User: How can a nanobody grip a site where tyrosine rings and a methionine lie among charged side chains? The target is a PadR family transcriptional regulator from Thermoprotei.

Target sequence: MSRAYRRLVRKLTVEVLWLYVAKVIADSGPMRAYDIRKAIEARFGFRPRAMTVYTVVYRMVREGLLQPVRVGDSTVYSLTELGRRELEAALEYLKRVVLGLSSGSGGPSP

Starting nanobody: QVKLQESGGGLVQPGGSLRLSCASSVPISRFPAMGWYRQAPGKQRELVAGILRNGDTDYADSVKGRFTISRDDAKNTVFLQMNSLTTEDTAVYYCNAIEERGSKLYEYWGQGTQVTVSS

Computed backbone of the complex, before any changes:
């Protein structure tokens, strides 16, 4: 695979990791950050670094996308109403991007 | 320059306890996340525990209930209390921290401290 393709993959996985965090929580319910990392790897086939997941989770809590709940010595994270809306908006945006890029000219054949 | 220095490793018998320390040359309030990893001979480096700047903690399943991560911002230090140690806990333990500077993430590692659990 070309360097351009590898760069695309990085930009759509690691550099937008919040999207994958939100998605696994939306689909599977509240979970610990440790379990979020495992769920991302299992479902999407890439393994984010654990400290990157922690940092992204911290940011998402600060931004109001996740809500922490203390359970014993660990914290479980749930998706807030804002987090659900932002996930849906992001997915809708990505659908439009994919549609636009994958459509042929859409117009008349030459 | 950010420097992380681990201490507290050593030799201990099964069932024993150790407390690891990770002293930072800068305020740990600068790090949204800090944590401990370990690497046993012939194995991949694995996360043991993480702690967020807001105090949230998390643990690998293999150490949950036995290990406790904590932080002392006044001492610029993160701790790992390790109880009920087994030979499976033998590894080099590394402190790790993430710093945000602008839009970029920087990762820092300590040099590691050896923990050996042996009869």
């Amino acid at each position: 695979m070309s360097r351009a393709y590898r760069r695309l993959v990085r930009k759509l996985t690691v550099e937008v990791l919040w999207l994958y965090v939100a998605k696994v929580i939306a689909d599977s319910g509240p979970m610990r950050a440790y379990d979020i990392r495992k769920a991302i790897e299992a479902r999407f086939g890439f393994r984010p670094r654990a400290m990157t997941v922690y940092t992204v989770v911290y940011r998402m809590v600060r931004e109001g996308l996740l809500q922490p709940v203390r359970v014993g010595d660990s914290t479980v994270y749930s998706l807030t109403e804002l987090g659900r809306r932002e996930l849906e908006a992001a997915l809708e945006y990505l659908k439009r991007v994919v549609l636009g890029l994958s459509s042929g000219s859409g117009g008349p054949s030459p | 320059q950010v420097k992380l220095q681990e201490s507290g490793g050593g030799l201990v018998q099964p069932g024993g306890s150790l407390r690891l320390s990770c002293a930072s040359s800068v305020p740990i309030s600068r790090f949204p996340a800090m944590g401990w990893y370990r690497q046993a001979p012939g194995k991949q480096r694995e996360l043991v525990a993480g702690i967020l700047r807001n105090g949230d903690t998390d643990y690998a399943d293999s150490v949950k209930g036995r290990f406790t991560i904590s932080r002392d911002d006044a001492k610029n230090t993160v701790f790992l209390q390790m109880n009920s140690l087994t030979t499976e806990d033998t590894a080099v333990y590394y402190c790790n921290a993430i710093e945000e500077r602008g839009s970029k993430l920087y990762e820092y590692w300590g040099q590691g401290t050896q923990v050996t659990v042996s009869s």

Model: It must cover nonpolar surface without stranding charges away from water. All structures and outcomes here are computed, not measured, so real binding may differ. Numbering runs sequentially along each chain, not by an antibody scheme.

User: Arginine in place of Pro32, which rests on target Thr55 and Tyr58: good idea or bad idea for binding?

Model: Bad idea; predicted binding drops sharply, and no reliable pose emerges. A long cation may be unwelcome near target Arg59 and Arg62.

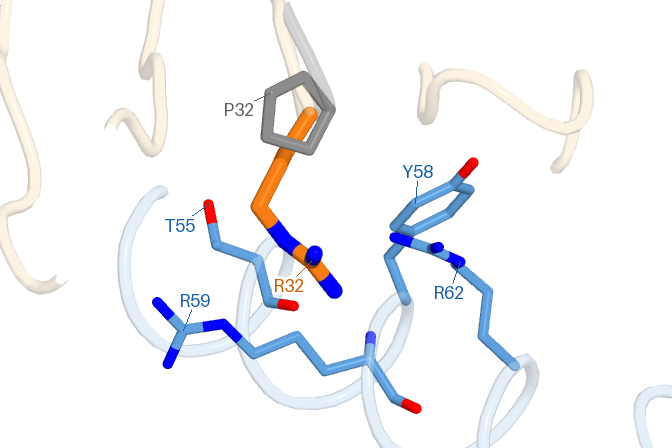
Arginine in place of Pro32, with the old side chain gray, the new one orange, and target Thr55, Tyr58, Arg59 and Arg62 blue. Throughout, dashed lines are the polar contacts of just the one model drawn; the text counts only contacts that most of the models share.

User: Do methionine in place of Leu52, serine in place of Thr57 and glutamate in place of Asp58 improve complementarity? On the target, the leucine touches Tyr54 and Tyr58, the threonine bonds to Asp73's backbone, and the aspartate engages Arg32, Tyr34 and Tyr54.

Model: No, modelled binding worsens greatly, with no dependable pose. The aspartate's network may need its exact reach, though no edit is isolated.

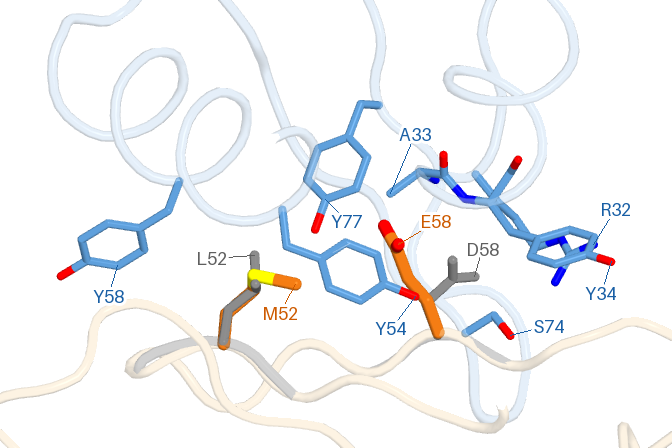
Glutamate in place of Asp58 and methionine in place of Leu52, with target Arg32, Tyr34, Tyr54 and Tyr58.

User: Tell me if proline in place of Asp56, which touches target Thr75 and hydrogen-bonds to target Tyr77, compromises binding.

Model: It doesn't; it strengthens predicted binding, and this candidate becomes the reference, the design later edits build on. Proline keeps only the Thr75 contact, while binder Glu100 gains a salt bridge to target Arg62. The ring may stiffen the CDR2 loop favorably.

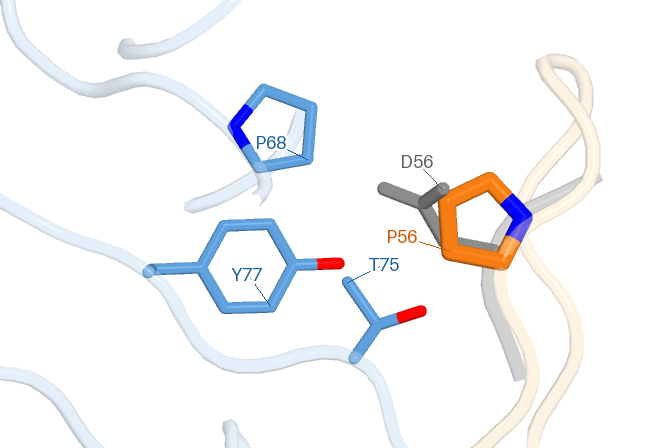
Proline in place of Asp56, with target Thr75 and Tyr77.

User: Does binding survive aspartate in place of Gly35 and glutamine in place of Ser103 intact? The originals graze target Met51 and Arg59, respectively.

Model: No, it is predicted to weaken severely, leaving no trustworthy pose. Burying a charge beside Met51 is a plausible cause.

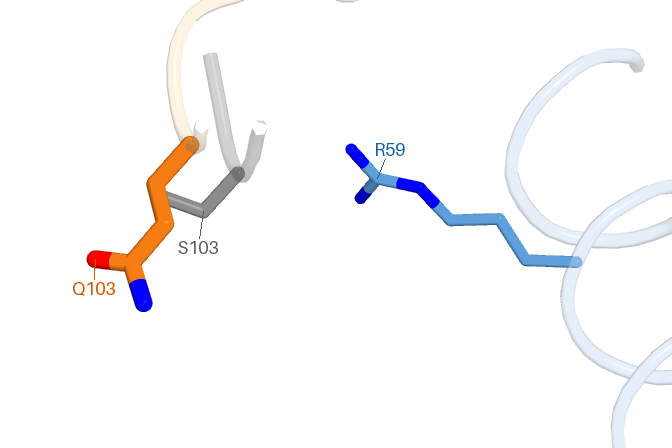
Glutamine in place of Ser103, with target Arg59.

User: Suppose we have phenylalanine in place of Tyr59, valine in place of Leu105 and lysine in place of Glu107, whose target partners are Arg32, Thr55 and Arg49, respectively. Is this a poorer binder?

Model: Yes, a poorer one in the model. The backbone bond to Arg32 survives, but valine loses Thr55, lysine faces Arg49 with a like charge, and the bridge to target Arg62 disappears. Repulsion probably contributes.

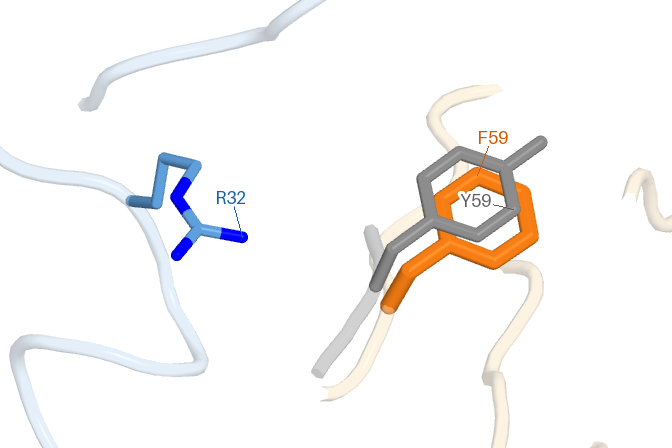
Phenylalanine in place of Tyr59, with target Arg32.

User: True or false: lysine in place of Gly50, which brushes target Tyr54, strengthens binding.

Model: False; computed binding gets much weaker, without a credible pose. There is probably no room for a long, charged side chain.

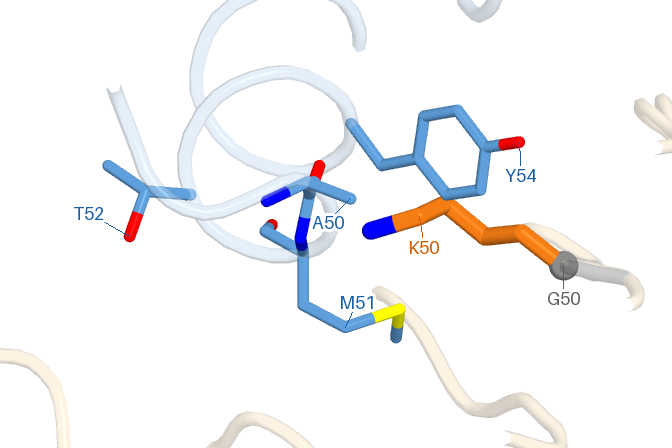
Lysine in place of Gly50, with target Met51 and Tyr54.

User: Glutamate in place of Pro56, which lies against target Thr75: good idea or bad?

Model: Bad; expected affinity falls steeply. The nanobody docks differently, with the glutamate pairing with target Arg37 and Arg47. Those salt bridges apparently cannot replace the earlier fit.

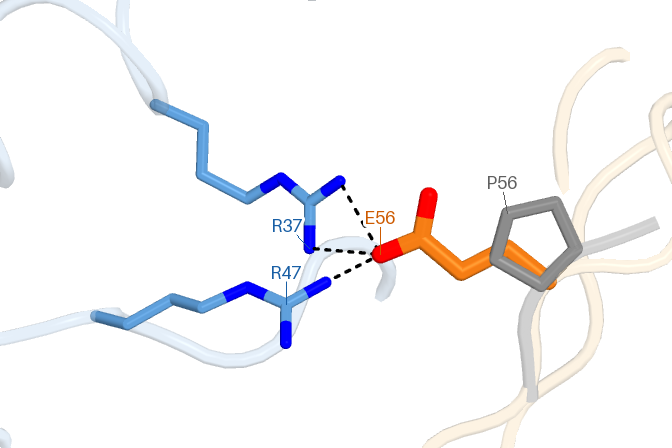
Glutamate in place of Pro56, with target Arg37 and Arg47.

User: Do tryptophan in place of Asp58, tyrosine in place of Asn96 and tyrosine in place of Ser103 improve the fit? The aspartate holds target Arg32, Ala33, Tyr34 and Tyr54, the asparagine meets target Met51, and the serine grazes target Arg59.

Model: No, predicted binding worsens. The rings reach target Arg49, Met51, Tyr54, Arg59 and Glu63, but the aspartate's polar network vanishes, and binder Leu52 and Arg53 release target Tyr54 and Tyr58, respectively. Added bulk seems a poor trade for that CDR2 grip.

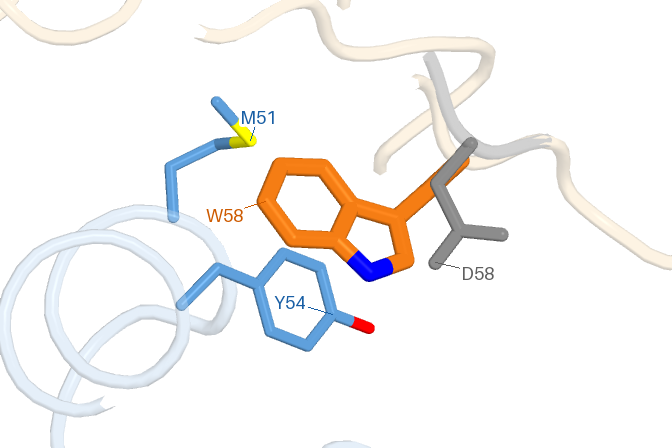
Tryptophan in place of Asp58, with target Met51 and Tyr54.

User: Tell me if threonine in place of Gly50 and leucine in place of Ile98 compromise binding. The glycine skims target Tyr54; the isoleucine touches target Met51 and Thr55.

Model: No, modelled binding is about intact, and the reference stays. Threonine meets Met51 and Tyr54, while leucine keeps only Met51, so gains and losses may cancel.

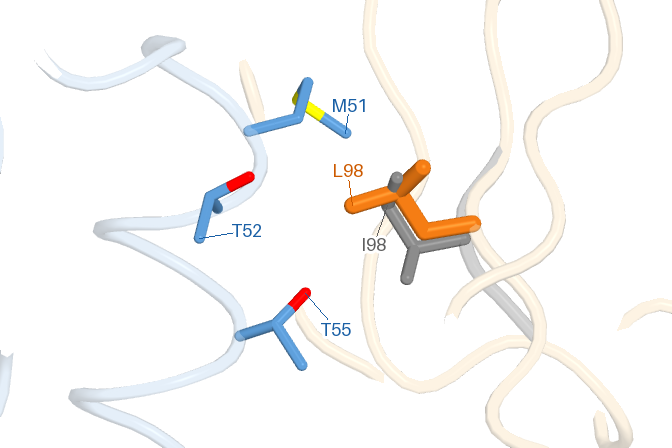
Leucine in place of Ile98, with target Met51 and Thr55.

User: Does binding survive glutamine in place of Glu107, the salt-bridge partner of target Arg49?

Model: Not intact; it weakens in the prediction. Glutamine is similar in size yet hardly engages Arg49, which suggests the charge matters.

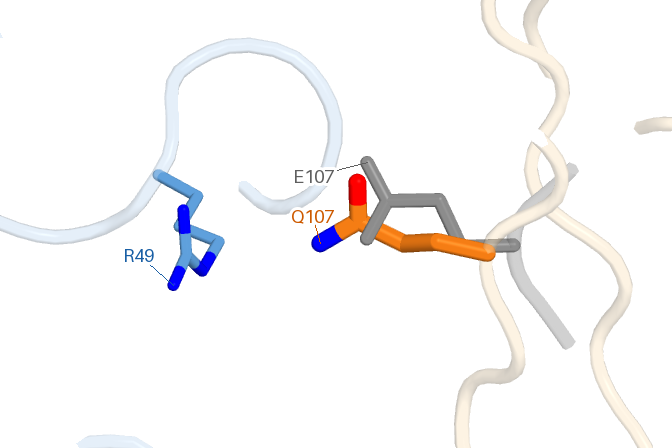
Glutamine in place of Glu107, with target Arg49.

User: Suppose tryptophan is in place of Ala33, which grazes target Met51, Tyr54 and Thr55, and methionine in place of Arg53, which hydrogen-bonds to target Tyr58. Is the binder poorer?

Model: Yes, far poorer by prediction. Tryptophan meets Tyr54, methionine touches Tyr58 without the bond, and binder Tyr37 loses target Met51. The large ring may wedge the surfaces apart.

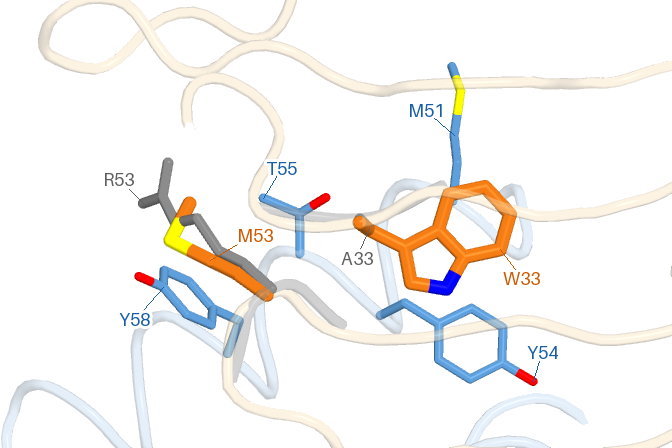
Tryptophan in place of Ala33 and methionine in place of Arg53, with target Met51, Tyr54 and Tyr58.

User: True or false: isoleucine in place of Tyr59, whose backbone bonds to target Arg32, strengthens binding.

Model: False; computed binding is essentially unchanged, so the edit is dropped. Binder Tyr37 loses its hydrogen bond to target Met51, but the Arg32 bond persists, presumably because it needs no particular side chain.

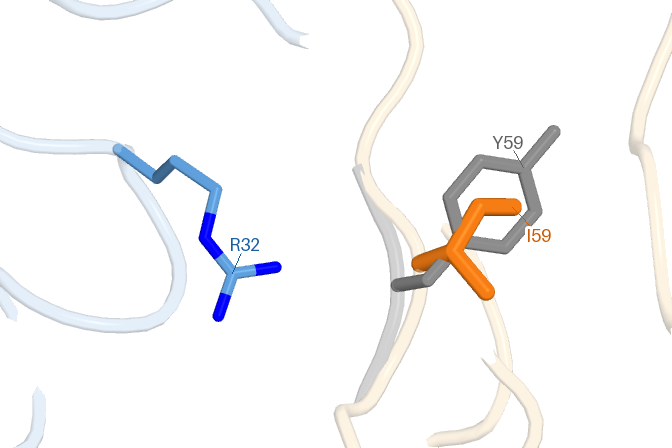
Isoleucine in place of Tyr59, with target Arg32.

User: Aspartate in place of Lys104, which has no stable partner, and phenylalanine in place of Leu105, which touches target Thr55: good idea or bad?

Model: Good; predicted affinity rises, making this the reference. Phenylalanine covers target Thr52 and Thr55, although the bond to target Met51 and the bridge to target Arg62 lapse. The aspartate sits near like-charged target Glu15, so the ring is the likelier contributor.

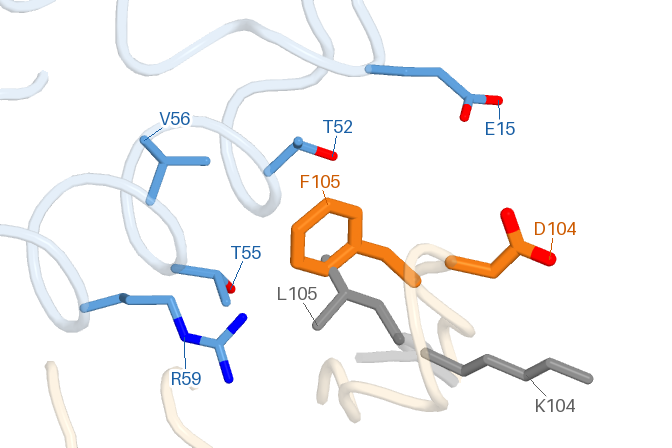
Phenylalanine in place of Leu105 and aspartate in place of Lys104, with target Glu15, Thr52 and Thr55.

User: Do valine in place of Ala33, now against target Tyr54, and lysine in place of Thr57, now without a lasting contact, improve complementarity?

Model: No, expected binding is about unchanged, and the reference stands. Valine adds target Met51 and Thr55, and lysine pairs with target Asp73. Binder Pro32 and Glu100 lose Thr55, perhaps offsetting those gains.

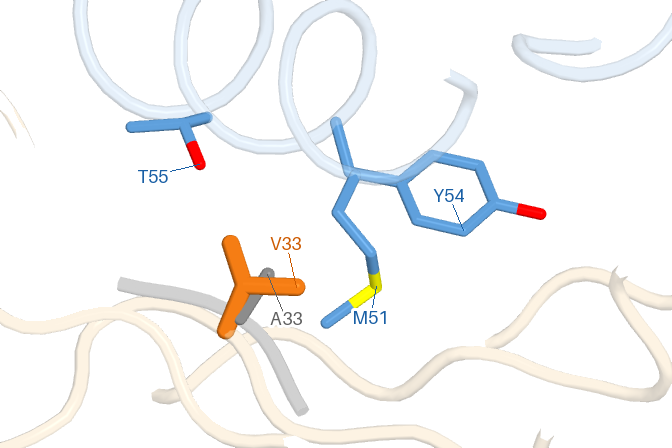
Valine in place of Ala33, with target Met51, Tyr54 and Thr55.

User: Tell me if valine in place of Ala33, phenylalanine in place of Leu52 and alanine in place of Ile98 compromise binding. On the target, the first original touches Tyr54, the second Tyr54 and Tyr58, and the third Met51 and Thr55.

Model: They don't; they strengthen modelled binding, and this candidate becomes the reference. Valine meets Met51 and Tyr54, phenylalanine both tyrosines, and alanine Met51. Binder Tyr37 regains its bond to Met51, and binder Phe105 reaches target Val56. Redistributed bulk may seat the surfaces better, though no single edit can take the credit.

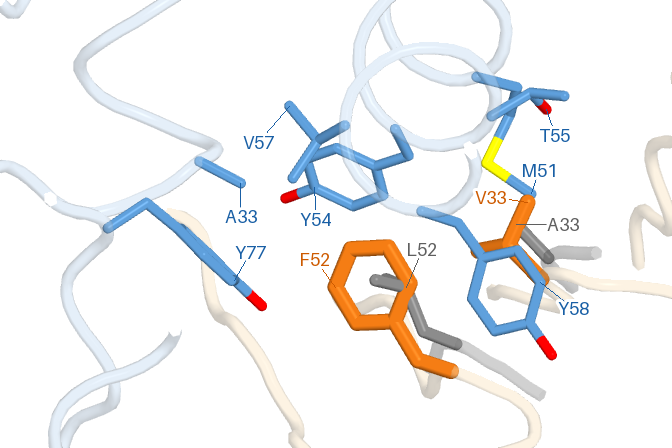
Phenylalanine in place of Leu52 and valine in place of Ala33, with target Met51, Tyr54 and Tyr58.

User: Does binding survive asparagine in place of Gly50, glutamine in place of Ala98 and arginine in place of Glu100? The originals respectively graze target Tyr54, touch target Met51 and pair with target Arg59.

Model: No, predicted binding weakens drastically, and no convincing pose remains. Polar groups may crowd the nonpolar center while the arginine repels Arg59.

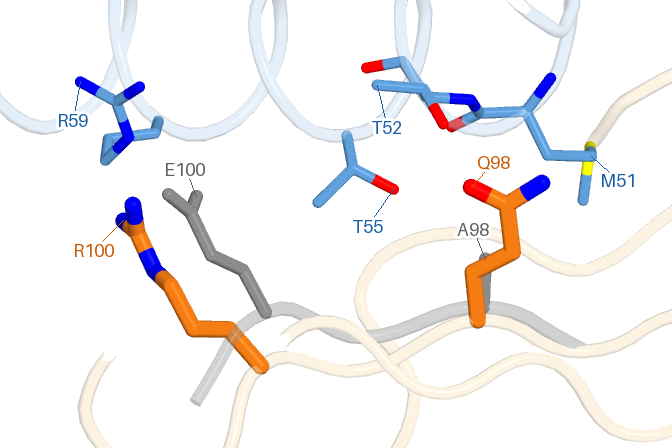
Glutamine in place of Ala98 and arginine in place of Glu100, with target Met51 and Arg59.

User: Suppose isoleucine is in place of Met34 and arginine in place of Gly35, both only brushing target Met51. A poorer binder?

Model: Yes, a much poorer one in the model, with its placement uncertain. As with aspartate earlier, binder position 35 may lack room for a charged group, though neither edit comes alone.

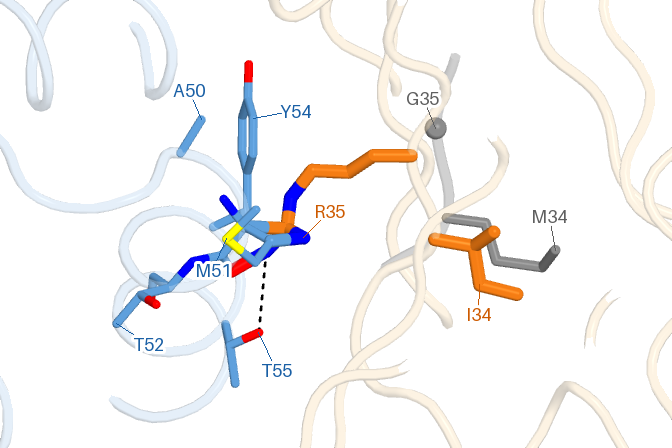
Arginine in place of Gly35 and isoleucine in place of Met34, with target Met51 and Tyr54.

User: True or false: aspartate in place of Asn54, which touches target Tyr58, and leucine in place of Glu107, which pairs with target Arg49, strengthen binding.

Model: False; computed binding gets weaker. The aspartate loses Tyr58, and leucine trades the salt bridge for contact with target Met51. That fits a need for negative charge opposite Arg49, though both edits may contribute.

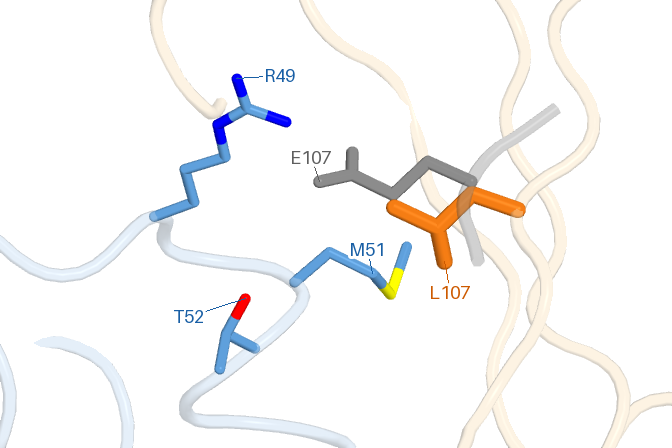
Leucine in place of Glu107, with target Arg49 and Met51.

User: Which candidate is best overall?

Model: The one carrying Val33, Phe52, Pro56, Ala98, Asp104 and Phe105. It is predicted to bind far better than the start, with a confidently modelled interface.

Its sequence: QVKLQESGGGLVQPGGSLRLSCASSVPISRFPVMGWYRQAPGKQRELVAGIFRNGPTDYADSVKGRFTISRDDAKNTVFLQMNSLTTEDTAVYYCNAAEERGSDFYEYWGQGTQVTVSS

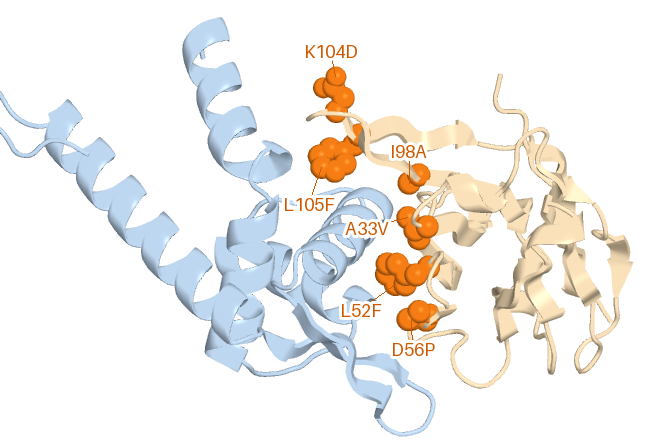
The final complex, with the target pale blue, the binder pale orange and side chains differing from the start as orange spheres.

User: What does this target want from a binder?

Model: The predictions favor close nonpolar packing at the center. Binder Val33, Tyr37 and Ala98 surround target Met51, binder Phe52 lies against target Tyr54 and Tyr58, and binder Phe105 covers target Thr52, Thr55 and Val56. Proline suits binder position 56, beside target Thr75.

Around that center they favor acids. Binder Asp58 and Asp61 pair with target Arg32, binder Glu100 with target Arg59, and binder Glu107 with target Arg49, the only pairing tested alone.

They disfavor removing those charges, or putting arginine at binder position 32, lysine at 50 or glutamate at 56. Combined edits also suggest avoiding charge at binder position 35 and a very large ring at 33.